Nanobody designs against a Synechococcales cAMP phosphodiesterase

The starting design was a nanobody modelled against a largely helical surface of a Synechococcales cAMP phosphodiesterase, possibly a single domain of the enzyme. All structures and binding changes here were computed, not observed.

Target sequence: MRWFGWVVAAPMALGLSSAVQAQQAQKEPATDQQLFLYQGMGANVTCNLVLQGVPFTKAFPAAVNMVSGAIAFGHDSTIIQSGKPVKLDPQQLQNGAAIGIAGSVSNSCGKEFKGADKTEIDKLTAQIKQSIQAAPKP

Starting nanobody: QVQLVESGGGLVQPGGSLRLSCVDSRSNLRLYIKNWYRQAPGKERELVAALYQGGGTDYADSVKGRFTISRDNAKNTVYLQMRDLKPEDTAVYYCNLMDAWLLEATPWGQGTQVTVSS

Structure prediction before any mutation:
């Protein structure tokens, strides 16, 4: 018996399927479209909570944690920057989520904030501006 | 590397207007904080305006109500509309893009000179 060819075909196909499934199970870096989506979701939940009477000081940190958590657990804290994956530390995750959400809120429901909510978004915006000013020069 | 080219500066009388442009050779302006800075002679470079991904804006107190930052995604261009210009607005104006997550900005370009004098 020189050949048993019909015995080996199925294992080769299964091996290929396993490699594809393993690659699909790996966490991928967050794309720019995903980051924009997460930011928009964070701004939306912030706005809806404040509309329902939740103080901005409670709604905003919760939205920041939601977005930073999505990146941390969904993407192994990794984003694409200039075509390359970059792993973010917890503070960078918080800061980037905060900046993105604040930018969207201030352009939307934040225009209608009053009282303490207006004071807090104005304070946050001032802190973000200071961080942009203080960022390392190239 | 991102290449930014500032233009639209010039000599203008007090009370005049200018519109600065900053062209990005890449297509993804919506993914960055867009900033305008200025540097007057003998002074440090200062942030003048910021435009966030979600469309939120921020301005230096000295230019609020007079300057407007905007963008045109189709042209990959960031604008600074300057109105009611004053001699203290005289500076070289620079744009850059900043990644909000890393707080890393593009290198400075040549800038564009704005001179406000009678």
């Amino acid at each position: 018996m020189r050949w048993f060819g019909w015995v080996v075909a199925a294992p080769m196909a299964l091996g290929l399927s396993s490699a594809v499934q393993a690659q699909q199970a790996q966490k991928e870096p967050a794309t720019d479209q995903q980051l924009f989506l997460y930011q928009g979701m964070g701004a939306n939940v912030t706005c809806n909570l404040v509309l329902q009477g939740v103080p901005f000081t409670k709604a905003f940190p919760a939205a920041v944690n939601m977005v930073s958590g999505a990146i941390a657990f969904g993407h192994d804290s990794t984003i694409i920057q200039s075509g390359k994956p970059v792993k973010l530390d917890p503070q960078q995750l918080q800061n980037g989520a905060a900046i993105g959400i604040a930018g969207s809120v201030s352009n939307s429901c934040g225009k209608e904030f009053k009282g303490a909510d207006k004071t807090e978004i104005d304070k946050l915006t001032a802190q973000i501006k200071q961080s942009i000013q203080a960022a390392p020069k190239p | 590397q991102v290449q930014l080219v500032e233009s639209g500066g010039g000599l203008v009388q007090p009370g005049g207007s200018l519109r600065l442009s900053c062209v990005d050779s890449r297509s993804n302006l919506r993914l960055y904080i867009k900033n305008w800075y200025r540097q007057a002679p003998g002074k440090e470079r200062e942030l003048v305006a910021a435009l966030y991904q979600g469309g939120g804006t921020d301005y230096a107190d000295s230019v609020k109500g007079r300057f407007t930052i905007s963008r045109d995604n189709a042209k990959n261009t960031v604008y600074l509309q300057m109105r009611d210009l004053k001699p203290e607005d005289t500076a070289v104006y620079y744009c850059n893009l900043m990644d909000a997550w890393l707080l890393e900005a593009t290198p400075w370009g040549q800038g564009t000179q704005v001179t406000v004098s009678s």

Numbering runs sequentially along each chain, with no antibody scheme. In the binder's CDR3, Trp101 lay among hydrophobic target residues including Leu35, Ile71, Leu88 and Leu93, with Leu102 alongside. CDR2 rested on target helices, where Gly54 and Gly56 made backbone hydrogen bonds to target Asn107 and Gly103, and Asp58 formed a salt bridge with target Lys129. Framework residues Tyr37 and Leu47 met target Ile132, and CDR1 reached target Asp32.

1. N28S in CDR1 left computed binding about level with the start, which remained the current lead. Asn28 had only grazed target Asp32, whereas serine settled against it, and binder Leu31 picked up target Phe36. These peripheral contacts apparently mattered little.

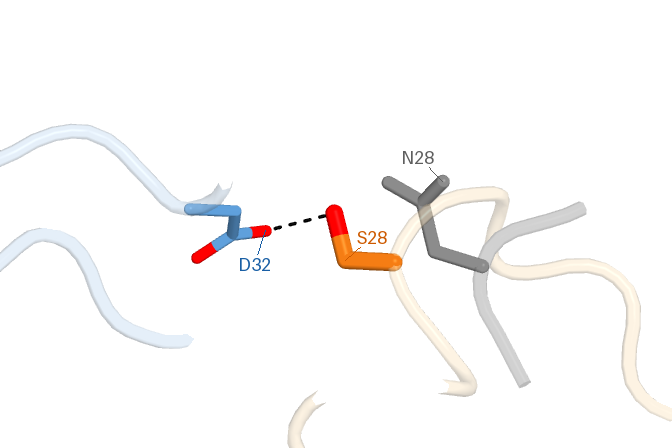
N28S beside target Asp32, with the old side chain gray, the new one orange and target residues blue. Only one of the repeated predictions is pictured each time, with dashes for its possible hydrogen bonds; some don't hold up in repeat predictions, and the text doesn't count them.

2. I33W in CDR1 and G54Q in CDR2 were together predicted to weaken binding and were dropped. Trp33 added target Ile128 to isoleucine's contacts with Ile99 and Ile132. Gln54 lay against target Phe36 and Ser104 but lacked glycine's backbone bond to Asn107, and binder Tyr59 lost its bond to target Lys129. The extra bulk may have displaced CDR2.

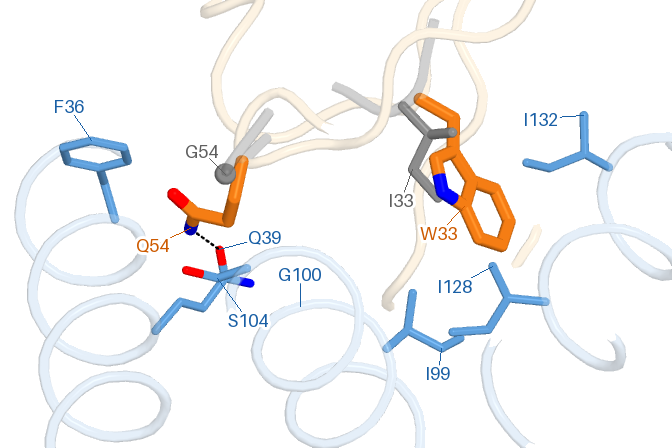
G54Q and I33W with target Phe36, Ile99, Ser104, Ile128 and Ile132.

3. With Y52F and Q53P in CDR2 and W101Y in CDR3, computed binding went up, and this design became the current lead. Phe52 kept target Ile128 and Ile132 but left Gly103. Pro53 rested on target Ile99, where glutamine had only brushed Phe36 and Gln39. Tyr101 retained tryptophan's contacts apart from target Leu35. Less polar, stiffer CDR2 residues may have suited the hydrophobic surface, but no change was tested alone.

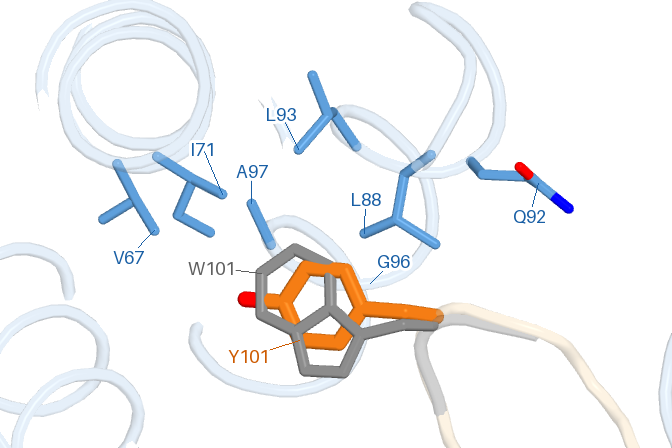
W101Y among target Val67, Ile71, Leu88, Leu93, Gly96 and Ala97.

4. Y101S in CDR3 was on a par with the current lead by the score and was not kept. Of the ring's many target partners, serine held only Leu88, while binder Phe52 gained target Gly103 and Thr125. The contacts did not readily explain why losing so much packing cost so little.

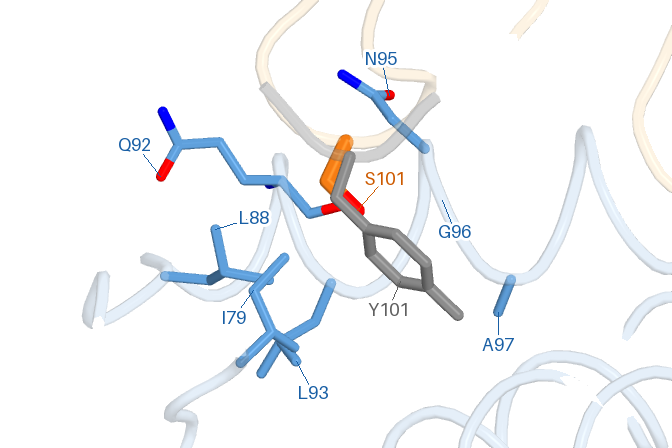
Y101S with target Ile79, Leu88, Leu93, Gly96 and Ala97.

5. Y32Q in CDR1 and A100L in CDR3 were predicted to leave binding much the same, so neither was adopted. Gln32 gave up tyrosine's hydrogen bond to target Gln81. Leu100 extended alanine's contact with target Ile99 to Gly96 and Gly100. A polar loss and a packing gain may have cancelled.

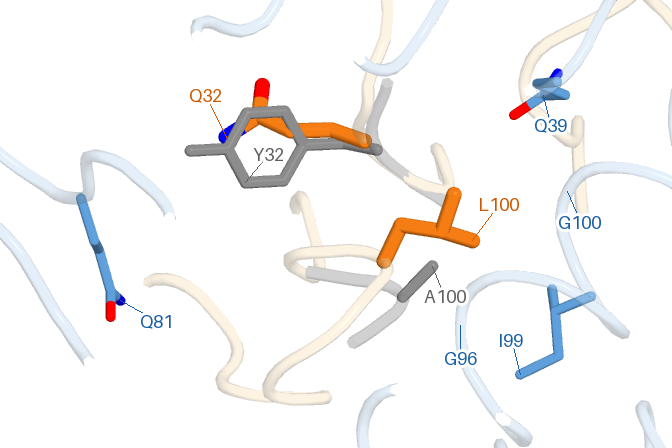
A100L and Y32Q near target Gln81, Gly96, Ile99 and Gly100.

6. Computed binding hardly moved with N35I in CDR1 and L102S in CDR3, and the current lead stood. Binder position 35 only skimmed target Ile132 either way. Ser102 traded leucine's packing on target Gln81, Val86 and Leu88 for a hydrogen bond to Gln81, which perhaps compensated.

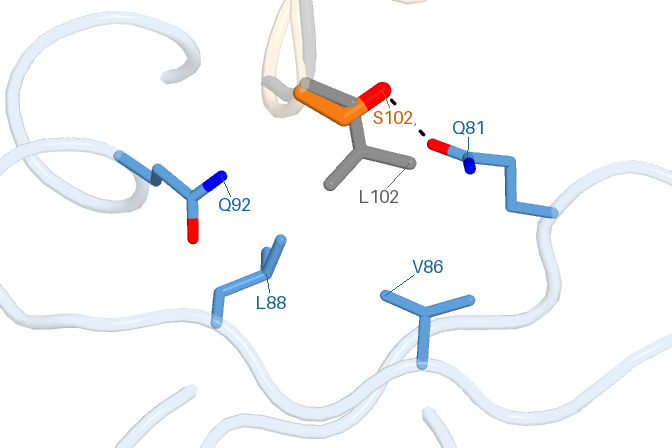
L102S with target Gln81, Val86 and Leu88.

7. D58I in CDR2 and A100P in CDR3 were predicted to boost binding, and both entered the current lead. Asp58, by then without its salt bridge, had lain against target Thr125 and Lys129. Isoleucine did likewise, while binder Asp61 paired with the lysine's charge. Pro100 kept alanine's contact with target Ile99. Isoleucine plausibly suited the lysine's hydrocarbon stem, and proline may have steadied CDR3, though their shares were not separated.

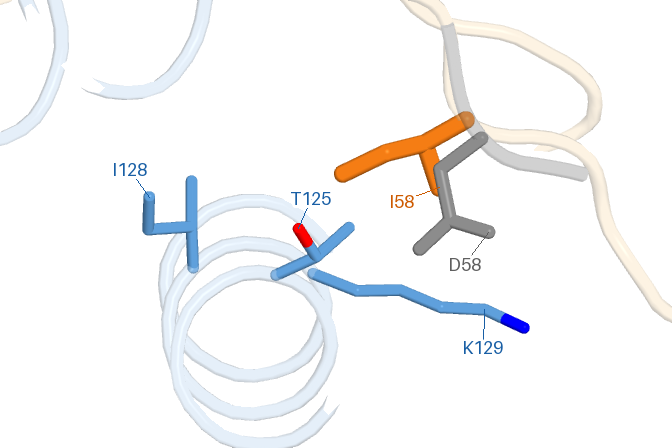
D58I against target Thr125, Ile128 and Lys129.

8. G56E in CDR2 with P100Y and Y101N in CDR3 was far inferior by the score and was discarded. Previously, Gly56 had bonded to the backbone of target Gly103, Pro100 had touched target Ile99, and Tyr101 had filled the hydrophobic patch. The model could not place the new design reliably, so its contacts offered no explanation.

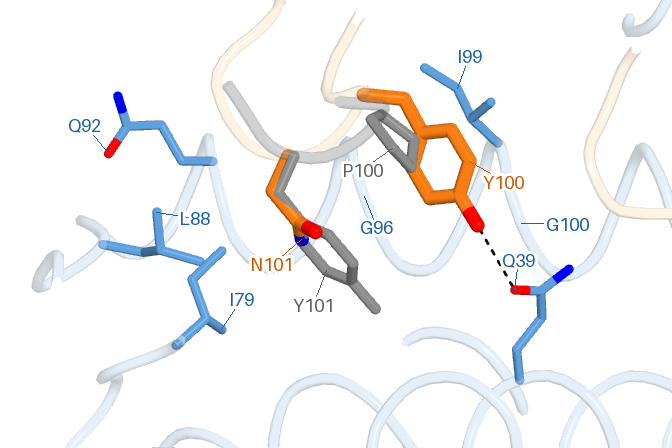
Y101N and P100Y with target Ile79, Leu88, Gly96 and Ile99.

9. Computed binding went down with N35F in CDR1 plus F52Y and P53K in CDR2, and none was retained. Phe35 pressed on target Ile132, which asparagine had barely reached, and Tyr52 added hydrogen bonds to the backbone of target Ile99 and Gly103. Lys53, like proline, made only glancing contact. The binder shifted, however, and its Tyr37 lost the bond to target Ile132, which may have outweighed the local gains.

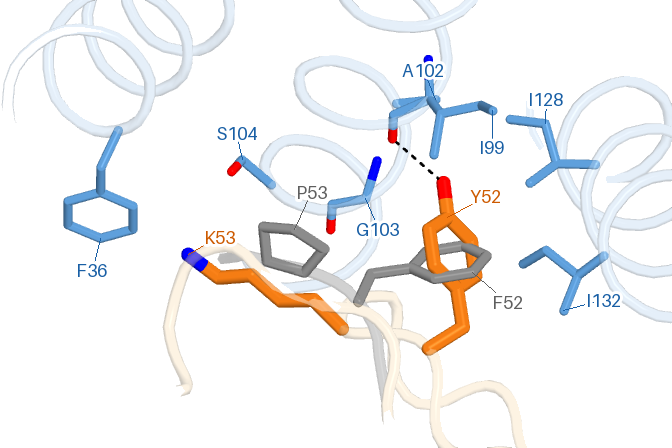
F52Y and P53K with target Phe36, Ile99, Gly103, Ile128 and Ile132.

10. I33T in CDR1 and L102V in CDR3 were predicted to diminish binding, leaving the current lead in place. Thr33 scarcely reached target Ile99, where isoleucine had packed. Val102 kept target Gln81 but lost Val86 and Leu88, and binder Asp61 lost its salt bridge. Reduced hydrophobic cover may have contributed, although the serine in design 6 suggested that size at position 102 was not the whole story.

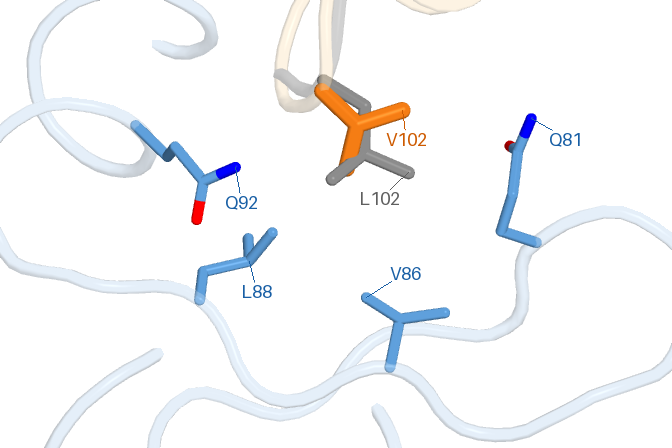
L102V beside target Gln81, Val86 and Leu88.

11. A105S in CDR3 made no appreciable difference to computed binding and was set aside. Alanine had rested on target Pro136, whereas the more polar serine only brushed Pro136 and Pro138, and binder Trp108 left target Ala135. This loop-facing edge seemed tolerant.

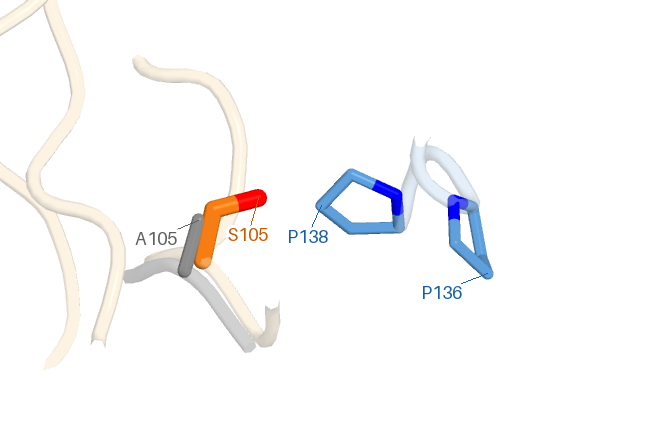
A105S near target Pro136 and Pro138.

12. G55L in CDR2 was predicted to weaken binding and was not carried forward. Glycine had hardly touched the target, while leucine packed on target Ala102, Gly103, Thr125 and Ile128 and made a backbone bond to Lys129. Yet the binder moved, and its Tyr37 and Leu47 lost their hold on target Ile132. Making room for leucine probably cost more than its contacts returned.

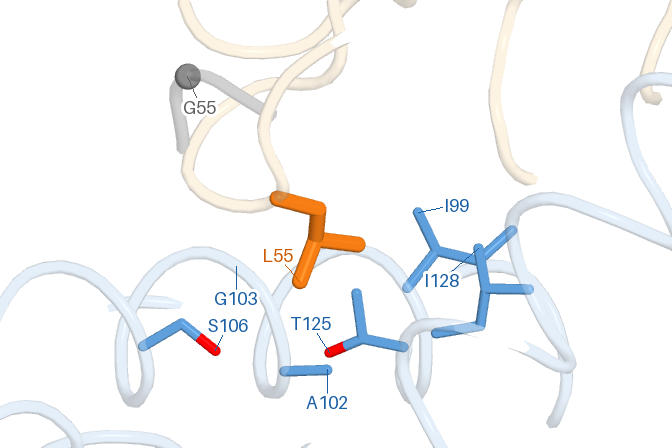
G55L with target Ala102, Gly103, Thr125 and Ile128, the old binder laid onto the new pose.

13. L31S in CDR1 was predicted to strengthen binding, giving a new current lead. Leucine had simply packed on target Asp32, Leu35 and Phe36. Serine kept the latter two and hydrogen-bonded to Asp32 through both side chain and backbone, and the backbone of binder Arg30 joined in. A small hydrogen-bond donor likely suited the carboxylate better than a hydrocarbon did.

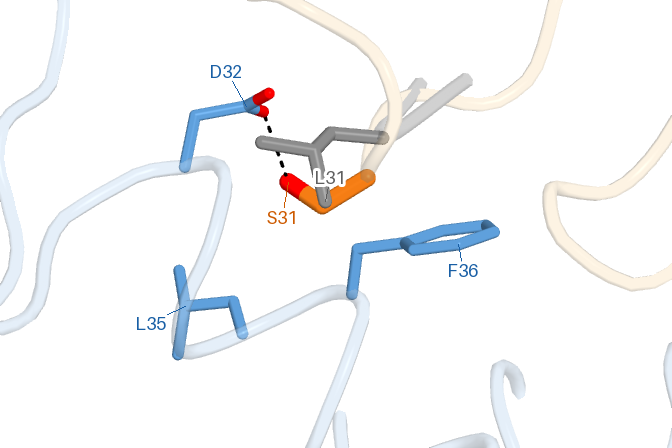
L31S with target Asp32, Leu35 and Phe36.

14. Computed binding fell sharply with S31G in CDR1 plus L102Y and L103D in CDR3, and all were dropped. The bonds from binder positions 30 and 31 to target Asp32 disappeared. Tyr102 kept leucine's partners, while Asp103 lost leucine's faint contact around target Ile132. Losing the Asp32 bonds was a plausible cause, but the new charge or larger ring may also have hurt.

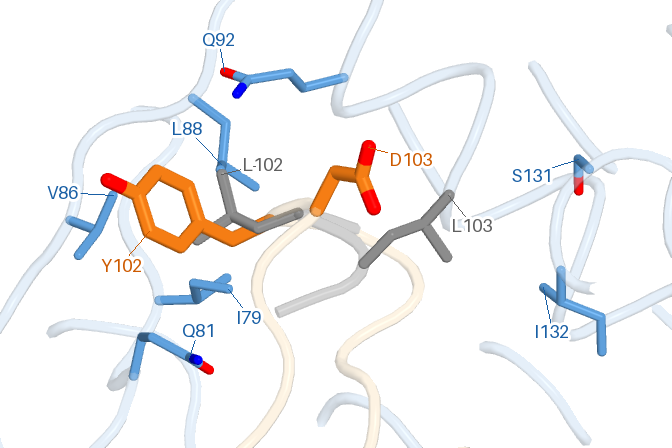
L102Y and L103D with target Gln81, Val86, Leu88 and Ile132.

15. D99N in CDR3 roughly tied with the current lead by the score and was not taken up. Aspartate had only grazed target Ile79 and Gln81, whereas the neutral amide hydrogen-bonded to Gln81. That bond apparently added little, perhaps because water could serve equally well.

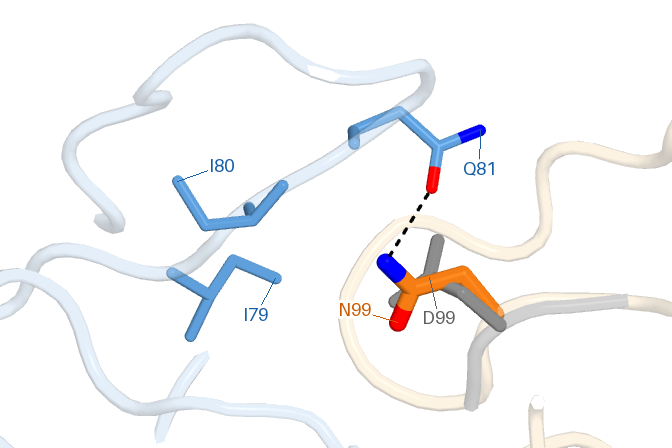
D99N beside target Ile79, Ile80 and Gln81.

16. G56E in CDR2 and M98N in CDR3 were predicted to diminish binding greatly and were rejected. Glu56 gained a hydrogen bond to target Ser106 and a salt bridge with Lys129 but lost glycine's backbone bond to Gly103. Asn98 abandoned methionine's packing on target Ile132 and Pro136, and binder Leu47 also left Ile132. G56E had appeared in design 8 too, making it a suspect, though it was never isolated.

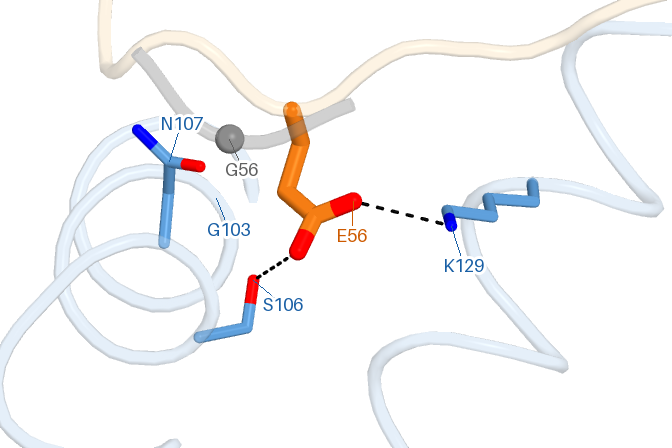
G56E with target Gly103, Ser106, Asn107 and Lys129.

Design 13 was the best overall, carrying L31S, Y52F, Q53P, D58I, A100P and W101Y. It was predicted to bind far better than the start, with a confidently modelled interface.

Final nanobody: QVQLVESGGGLVQPGGSLRLSCVDSRSNLRSYIKNWYRQAPGKERELVAALFPGGGTIYADSVKGRFTISRDNAKNTVYLQMRDLKPEDTAVYYCNLMDPYLLEATPWGQGTQVTVSS

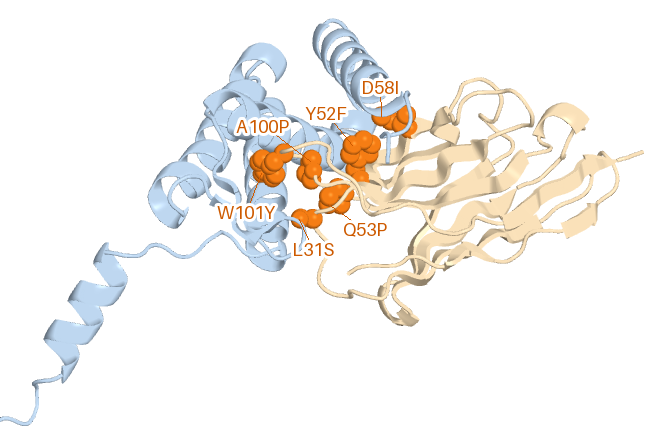
The whole final complex, target pale blue and binder pale orange, with side chains that differ from the start as orange spheres.

The predictions favored a binder that offered a small hydrogen-bond donor at position 31 to target Asp32 and kept glycines at 54 to 56, letting CDR2 lie close to target Gly103 and Asn107. Higher-ranked designs covered the target's Ile99, Ile128 and Ile132 and the stem of Lys129 with nonpolar residues, namely Phe52, Ile58, Met98 and Pro100, while binder Asp61 met the lysine's charge. Most of that support came from combined changes. Framework Tyr37 and Leu47 held target Ile132. Binder positions 28, 99 and 105 tolerated the swaps tried, and position 101 accepted serine despite its hydrophobic surroundings. The predictions argued against bulk in the CDR2 turn, against polar replacements at 33 or 98 (less certainly), and against new contacts gained by shifting the binder's footing on target Ile132.